# Fitting an antibody to an FmdB zinc ribbon protein

The target is a bacterial protein annotated as containing the zinc ribbon domain of regulatory protein FmdB. The site is mostly loops, with a few strand residues, and mixes charged and hydrophobic side chains.

Target sequence: MTTPYHLSYACTECRKSFKRHVNLMEEIPKELSCPDCGKPAINLGRHFKPPKKSDKKQWEKIKFLIDNGFRFQKIRTGSGHHETIPYPETLEEAKEFVEKNKQYAKS

Starting antibody Fv: VH: QVQLQQSGPRLVRPSQTLSLTCAISGDSVTSNSVGWSWIRQSPSRGLEWLGRTYYDGSWQNDYAVSVKSRITVNPDTSRNQFTLQLNSVTPEDTALYYCAREKEISGSSDSRVLTYWGQGTLVTVSS VL: QSALTQPASVSGSPGQSITISCTGTSSFDLSDAEVNWYQQHPDKAPKVLLYETDYRPSGVSSRFSGSKSGNTASLTISGLQAEDQADYHCSSQLSPTSPVFGGGTKLTVL

Co-folded model of the target and the binder:
């Protein structure tokens, strides 16, 4: 039996995420309205695990990455795409990461 | 229900341009998070993705490296269709050509799914 | 050469279970990638069978299931039926690369 397919939508304003059941053959939104504040919640995929709401530094890092075109998409390099570039652990690392990886940013 | 209907010539001479059209019903060529792609199939190479066009506030194109110098994929919003042009064809371009609707699943996933396919057009390149 | 390796053919009898593999190559590693599977009956366009490695679209029989272990994805068909006789294609994509396909597998139901 296959688990229903769900995508995680993250609201950086409320520092929470919620899941949406999707049907492949219907529209899959890039963003939804946050049920708590009405601001955009961004589709970060099925593997996203939100930090605790109290961890404001992690949520600031997530917001910075999203604002700069990074939604935790996999970035692979090298011949045969063997090396996955890790996502930064801190906001300061995220600033450098965005500069080095601008070519992989999503609109 | 989305349907893709292909049209275009089935015989093209070497060095000429292969041109095919894909008409869309049940969706818009400007639909969000959707790409409009061409794929071809031959016994020697199997399925081969050629390129796409999509709208994200402006028109964008991505093309396979193998054909990038010869390919153009254009939308036509007034007719709700998109086209393939492949220049300077050789017999190696003989294949069954498909158009397809390419759906992006999420921003964190690179996975895209070819959710609807046209009926296919067998194009023969010979003199 | 295809970026993904599939067996050229697989066969089985009605009621059996069969598995079709899809393995990354030196040109495309599947370890952290998702895999889509397409079914193609003779003289028909492919149609999506599985996506995101192991998810079924509405309308696809639960007899079809997918998995991935390391660099190898697998499509499993249980309770094999005559109408399952078709070509099966795996596909994957990693940013910024274009989508790639396996060479395809012809399934024969004996």
């Amino acid at each position: 039996m296959t688990t229903p397919y769900h995508l995680s939508y993250a609201c950086t304003e409320c520092r929470k995420s919620f899941k949406r059941h999707v049907n492949l053959m219907e529209e899959i939104p890039k963003e939804l309205s946050c049920p708590d504040c009405g601001k955009p919640a961004i589709n970060l995929g099925r593997h996203f695990k939100p930090p605790k709401k109290s961890d404001k530094k992690q949520w600031e890092k997530i917001k910075f990455l999203i604002d700069n075109g990074f939604r935790f998409q996999k970035i692979r390099t090298g011949s045969g795409h063997h090396e996955t570039i890790p996502y930064p652990e801190t906001l300061e690392e995220a600033k450098e990461f965005v500069e080095k990886n601008k070519q992989y940013a999503k609109s | 229900q989305v349907q893709l209907q292909q049209s275009g010539p089935r015989l093209v001479r070497p060095s000429q341009t292969l041109s095919l059209t894909c008409a869309i019903s049940g969706d818009s060529v400007t639909s969000n998070s959707v790409g409009w792609s061409w794929i071809r199939q031959s016994p020697s190479r199997g399925l081969e993705w050629l390129g796409r066009t999509y709208y994200d506030g402006s028109w964008q194109n991505d093309y396979a490296v193998s054909v990038k110098s010869r390919i153009t994929v254009n939308p036509d919003t007034s007719r709700n269709q998109f086209t393939l042009q492949l220049n300077s064809v050789t017999p190696e371009d003989t294949a069954l050509y498909y158009c397809a609707r390419e759906k992006e699943i999420s921003g964190s996933s690179d996975s895209r799914v070819l959710t609807y396919w046209g009926q296919g057009t067998l194009v023969t390149v010979s003199s | 050469q295809s970026a993904l390796t599939q067996p050229a053919s697989v066969s089985g009898s009605p009621g059996q279970s069969i598995t079709i593999s899809c393995t990354g190559t030196s040109s495309f590693d599947l370890s952290d990638a998702e895999v889509n599977w397409y079914q193609q009956h003779p003289d028909k366009a492919p149609k999506v069978l599985l996506y995101e490695t192991d998810y079924r679209p509405s309308g696809v029989s639960s007899r079809f299931s997918g998995s991935k272990s390391g660099n190898t994805a697998s499509l499993t068909i249980s309770g094999l039926q005559a109408e399952d006789q078709a070509d099966y294609h795996c596909s994957s994509q990693l940013s910024p690369t274009s989508p790639v396909f396996g060479g395809g597998t012809k399934l024969t139901v004996l």

Antibody residues are marked HC (heavy chain) or LC (light chain) and numbered sequentially along each chain; unmarked residues are the target's. Each variant applies one or more swaps to the reference, the best design so far. All structures and binding changes here are computed, not measured.

## The loops around R76 and Y5

Q: LC A33, in CDR-L1, only grazes the target's R76. Is LC A33E a predicted upgrade over the starting design?

A: Yes, a large one, and it becomes the reference. The glutamate forms a salt bridge with R76, and both packs against H82 and hydrogen-bonds to it. Pairing opposite charges probably helps, though the whole pose also shifts.

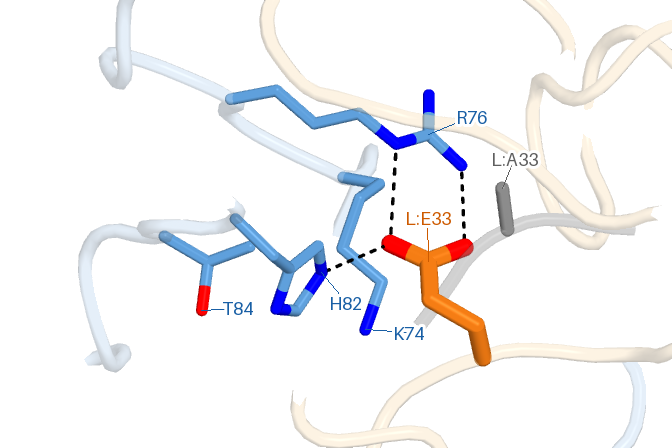
LC A33E is shown near K74, R76 and H82, with the old side chain gray, the new one orange and target residues blue. The close-ups each come from a single predicted structure, whose polar contacts are dashed; the text counts only contacts that most of the models share.

Q: HC T115 rests on M25, while LC S95 touches R76 and G78 and hydrogen-bonds to the E83 backbone. Is HC T115E + LC S95K tolerated without loss of predicted affinity?

A: No, much is lost, and no reliable pose emerges. An acid beside hydrophobic M25 or a lysine beside positive R76 could each be responsible.

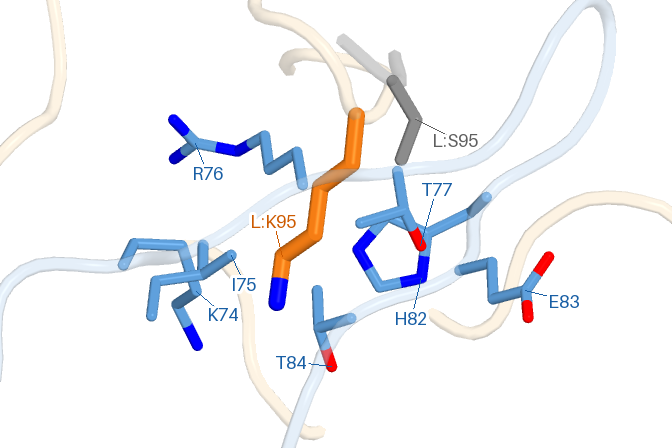
LC S95K is laid onto the reference pose near R76, H82 and E83.

Q: The HC S109 backbone hydrogen-bonds to R76, LC Y51 touches L24 and M25, and LC L94 lies against H81 and H82. Does HC S109K + LC Y51F + LC L94N gain or lose affinity?

A: It loses predicted affinity heavily. Its placement is uncertain, so charge repulsion near R76 and poorer histidine packing are only possibilities.

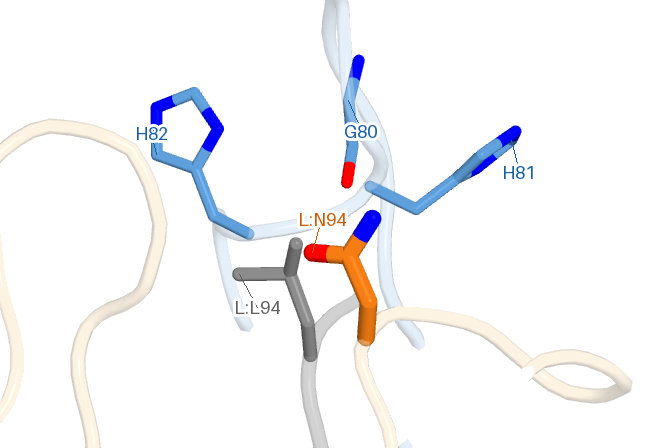
LC L94N is shown with G80, H81 and H82.

Q: HC S108, in CDR-H3, hydrogen-bonds to Y5. Is HC S108E predicted to be the better binder?

A: No, it is predicted to be far worse, with no dependable pose. In this version of the loop, a longer, charged side chain may not fit where serine does.

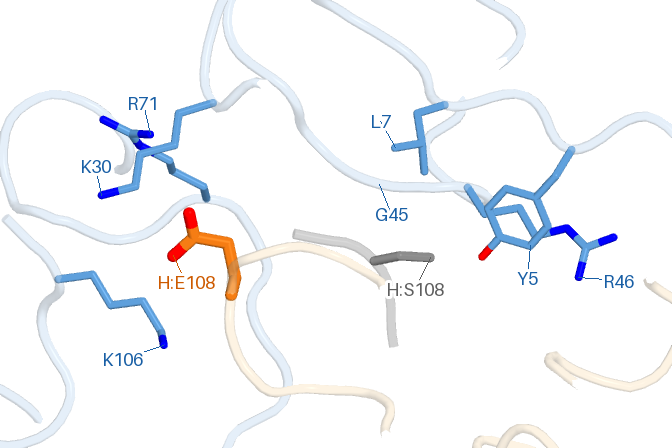
HC S108E is laid onto the reference pose near Y5, G45 and R46.

Q: HC D110 touches Q73 and hydrogen-bonds with K74 and R76, LC E33 holds R76 and H82, and LC Y55 covers P4 and Y5. Would HC D110G + LC E33D + LC Y55F help or hurt?

A: It hurts modelled binding badly and leaves the pose unresolved. Removing one acid and shortening another near R76 may matter, but the swaps' effects cannot be separated here.

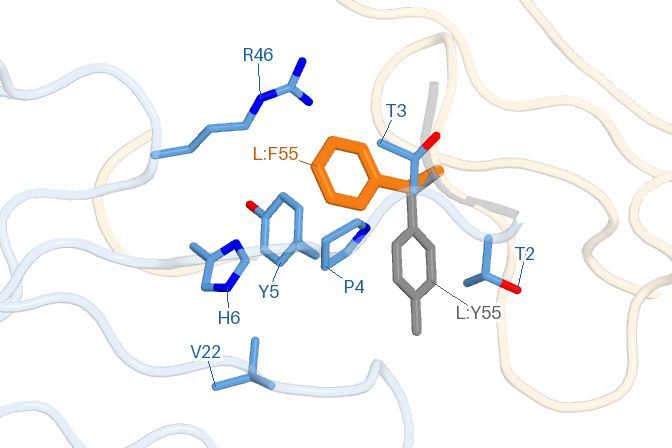
LC Y55F is shown with P4, Y5 and R46.

## CDR-H3 beside K30 and R71

Q: HC G107 skims L7, N43 and G45, HC S108 hydrogen-bonds to Y5, and the LC D32 backbone bonds to K74. Is HC G107D + HC S108E + LC D32N an upgrade?

A: Yes, a predicted upgrade, and all three swaps carry forward. In a shifted pose, HC D107 forms salt bridges with K30 and R71, HC E108 lies against G45, H47 and F72, and LC N32 makes little contact. Since HC S108E fails alone, its effect depends on its companions; perhaps the neighboring aspartate anchors the loop where glutamate has room.

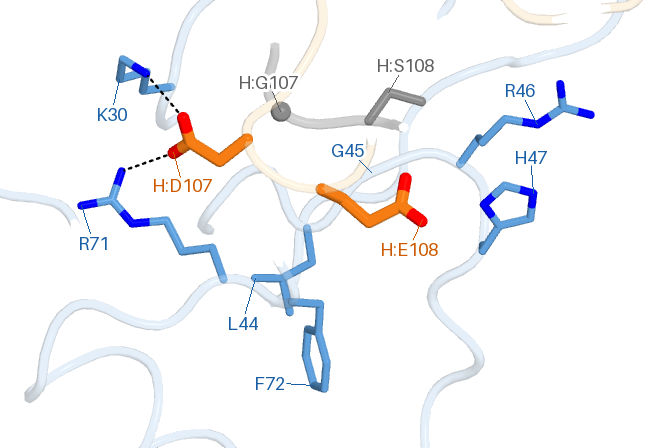
HC G107D + HC S108E is shown with K30, H47, R71 and F72.

Q: HC D107 bridges K30 and R71 and touches K106. Is HC D107E tolerated without loss of affinity?

A: No, computed affinity falls sharply. Glutamate keeps the K30 and K106 contacts but loses the R71 bridge. The charge is the same, so the extra length is the likely problem.

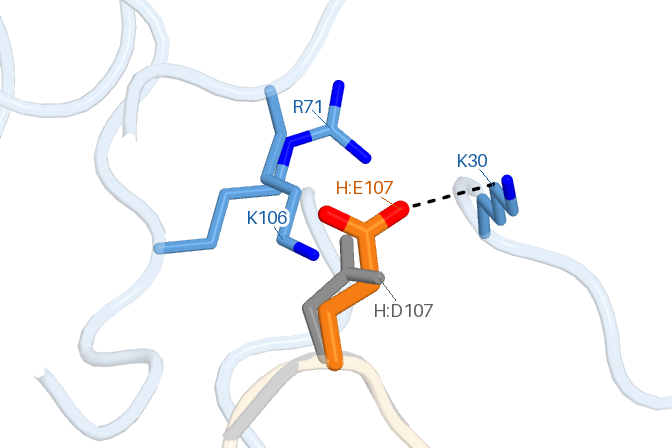
HC D107E is shown among K30, R71 and K106.

## The light chain face

Q: Framework residue LC Y51 contacts H6, V22 and L24, and the LC L94 backbone hydrogen-bonds to H81. Does LC Y51V + LC L94A gain or lose affinity?

A: It loses predicted affinity. Alanine preserves the backbone bond, but valine reaches only L24. That points toward the missing aromatic ring, although neither swap is tested alone.

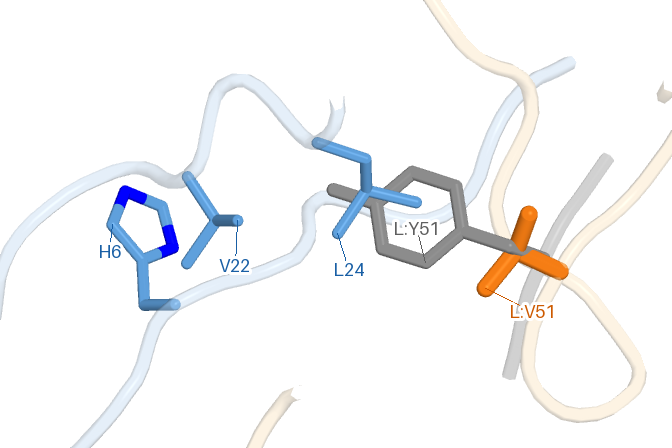
LC Y51V is shown with H6, V22 and L24.

Q: LC E52, in CDR-L2, packs against H6 and R46, hydrogen-bonding to the first and, through its backbone, to the second. Is LC E52L predicted to be the better binder?

A: No, it is predicted to be worse. Of those contacts, only the backbone bond survives. Leucine has no polar group and probably suits the neighborhood of positive R46 less well.

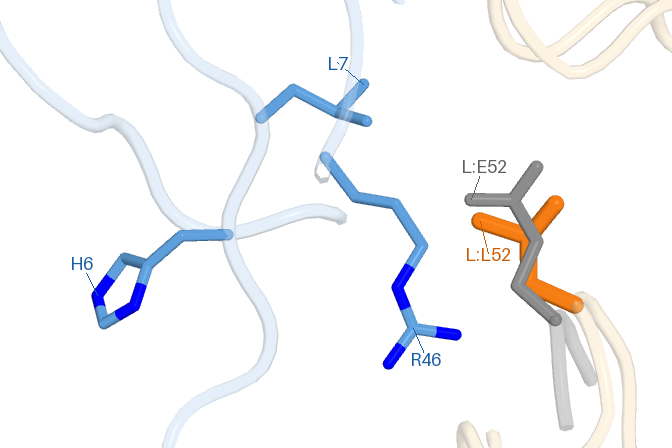
LC E52L is shown with H6, L7 and R46.

Q: LC E52W replaces that same partner of H6 and R46. Would it help or hurt?

A: It hurts predicted binding greatly, and no trustworthy pose results. Losing the acid while adding bulk is a plausible cause.

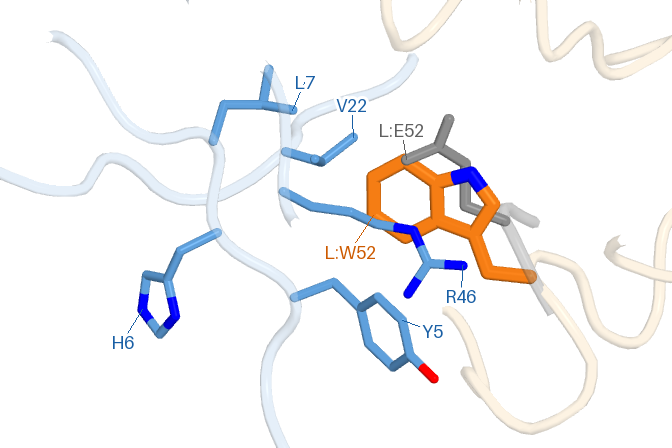
LC E52W is shown with Y5, H6 and R46.

Q: LC S95, in CDR-L3, now only brushes R76 and H81. Is LC S95R an upgrade over the reference?

A: No, it is a large predicted downgrade. Arginine packs against R76, H81 and H82, but brings its positive charge close to that of R76. Repulsion may outweigh the packing, and HC D107 also loses its R71 bridge.

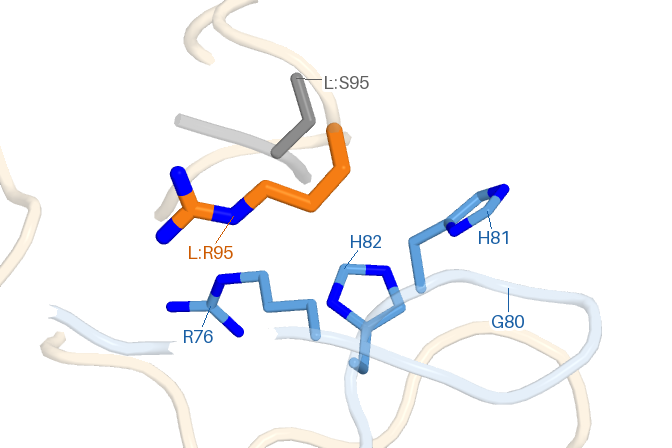
LC S95R is shown with R76, H81 and H82.

Q: LC Y55 rests on P4, H6 and R46 and hydrogen-bonds to the Y5 backbone. Is LC Y55F alone tolerated without loss of affinity?

A: Yes, predicted affinity even improves, making this the reference. Phenylalanine packs against P4, Y5 and R46, while HC K103 and HC I105 gain contact with L24. The ring seems to matter more than the hydroxyl. A swap from a losing combination can thus deserve its own test.

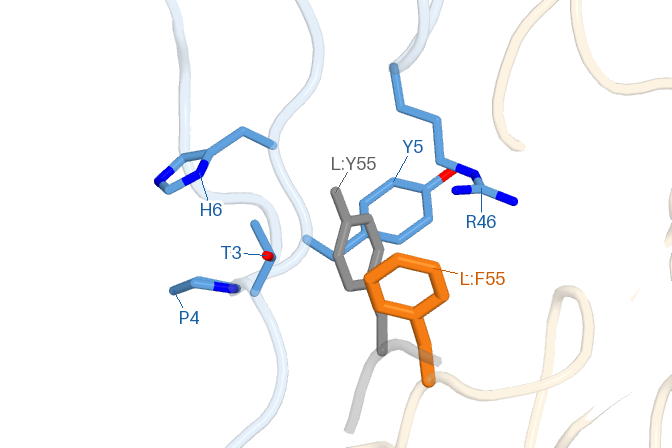
LC Y55F is shown with T3, P4, Y5 and R46.

## The heavy chain loops and the surface around L24

Q: HC S33 lightly touches I28 and K30, and HC T115 sits on L24 and M25. Does HC S33T + HC T115V gain or lose affinity?

A: It gains predicted affinity, and both swaps are kept. HC T33 packs against K30, and HC V115 retains L24 and M25. Valine resembles threonine in shape but is nonpolar, which should suit this patch; either swap could supply the gain.

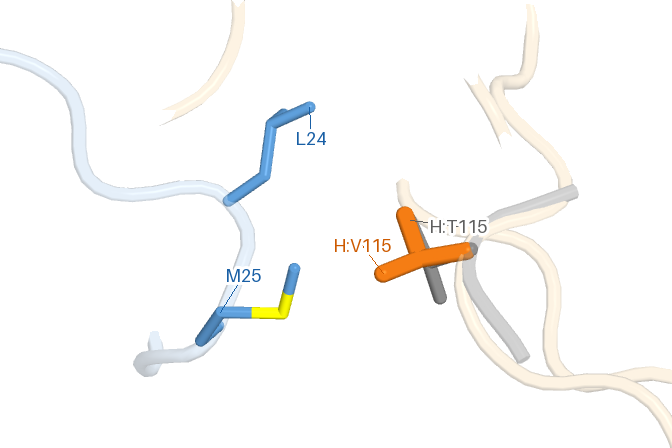
HC T115V is shown with L24 and M25.

Q: HC N32, in CDR-H1, has no lasting contact with the target. Is HC N32R predicted to be the better binder?

A: No, it is predicted to be comparable, so the reference stands. Arginine finds no steady partner either, which probably explains the tie.

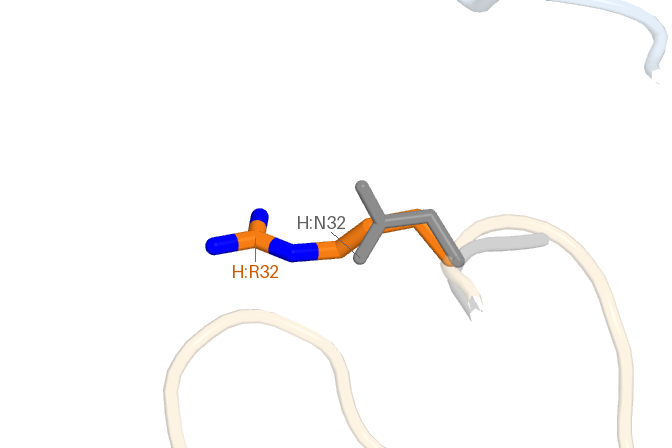
HC N32R is shown with no target residue near enough to draw.

Q: HC E102 has no steady target partner, HC I105 touches Y5, L7 and L24 and makes a backbone bond to N43, and HC V113 grazes L24. Would HC E102M + HC I105L + HC V113I help or hurt?

A: It helps modelled binding and becomes the reference. HC I113 now packs against L24, HC L105 keeps Y5 and N43, and HC M102 still lacks a steady contact. Fuller coverage of L24 may contribute, but no single swap can take the credit.

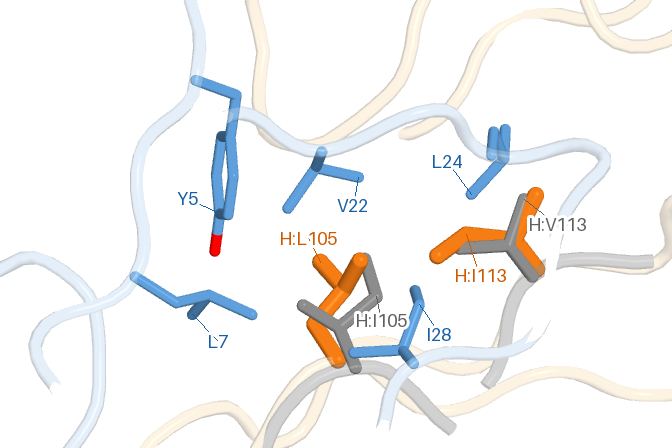
HC I105L + HC V113I is shown with Y5, L7 and L24.

## Both chains around Y5 and R46

Q: HC S106 skims L7, N43 and G45, and HC Y116 leans on M25. Is HC S106R + HC Y116E an upgrade?

A: No, it is a steep predicted downgrade. Arginine gains packing and a hydrogen bond to Y5 but sits close to positive R46, while glutamate hardly reaches M25. Repulsion and lost hydrophobic contact may both count.

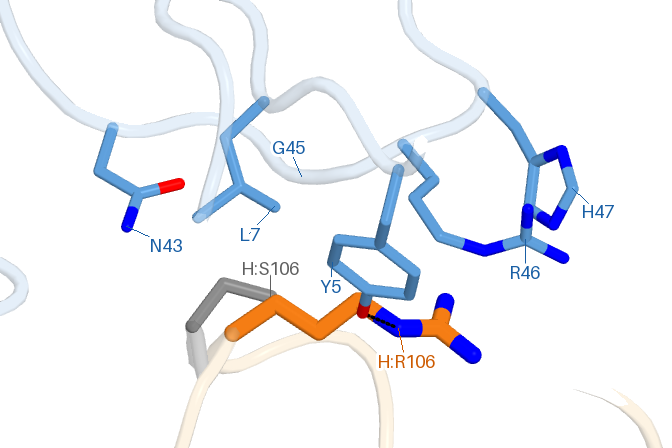
HC S106R is shown with Y5, L7, G45 and R46.

Q: HC L105 contacts Y5 and N43, LC E52 hydrogen-bonds to Y5 and forms a salt bridge with R46, and LC R56 brushes M1 and T2. Is HC L105V + LC E52W + LC R56Y tolerated without loss of affinity?

A: No, predicted affinity drops greatly. Valine trades Y5 for L7, V22 and I28, and LC Y56 scarcely meets M1. Tryptophan packs broadly but cannot form the R46 salt bridge. That loss is a likely contributor, as the other replacements of LC E52 also fare poorly.

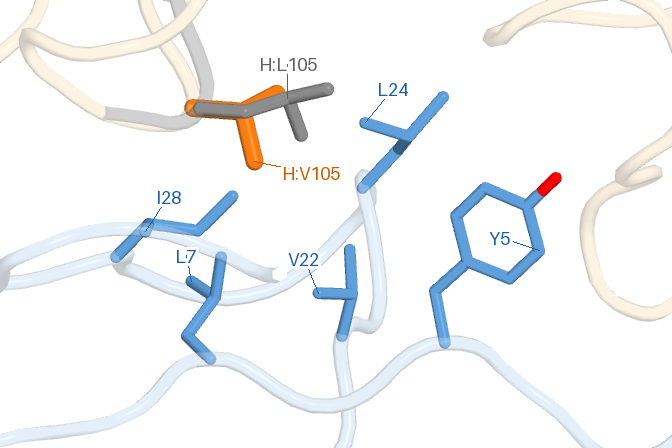
HC L105V is shown with Y5, L7, V22 and I28.

## The whole interface

The best design is the HC E102M + HC I105L + HC V113I variant, which also inherits HC S33T + HC G107D + HC S108E + HC T115V and LC D32N + LC A33E + LC Y55F. It is predicted to bind far better than the start, with a confidently modelled interface.

Final sequence: VH: QVQLQQSGPRLVRPSQTLSLTCAISGDSVTSNTVGWSWIRQSPSRGLEWLGRTYYDGSWQNDYAVSVKSRITVNPDTSRNQFTLQLNSVTPEDTALYYCARMKELSDESDSRILVYWGQGTLVTVSS VL: QSALTQPASVSGSPGQSITISCTGTSSFDLSNEEVNWYQQHPDKAPKVLLYETDFRPSGVSSRFSGSKSGNTASLTISGLQAEDQADYHCSSQLSPTSPVFGGGTKLTVL

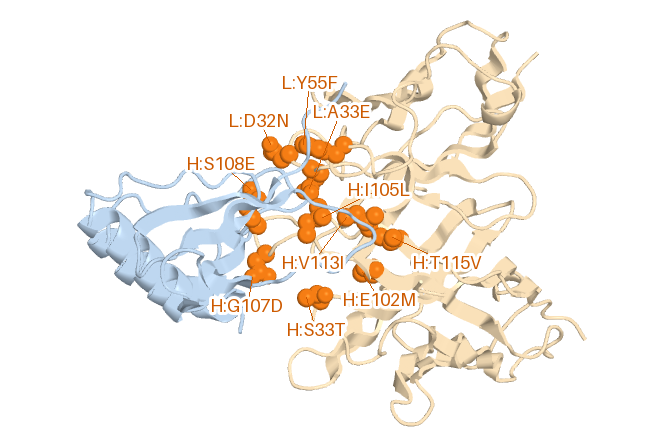
The final complex shows the target in pale blue, the antibody in pale orange and the changed side chains as orange spheres.

The predictions favor acids facing the target's basic residues: LC E33 and HC D110 at R76, LC E34 and LC E52 at R46, HC E104 at K30, and HC D107 between K30 and R71. Reach and context matter too. Aspartate beats glutamate at HC 107, and HC E108 succeeds only when introduced with HC D107 and LC N32.

They also favor hydrophobic cover for L24 and M25, from HC I113, HC V115 and HC Y116. Around P4 and Y5, the preferred design uses the aromatic rings of LC Y51 and LC F55, together with HC L105.

The modelled losses argue against adding positive charge beside R46 or R76, replacing LC E52 with a hydrophobic residue and, less certainly, placing acids against M25. Extra packing is not enough when it comes with a like charge or costs a salt bridge.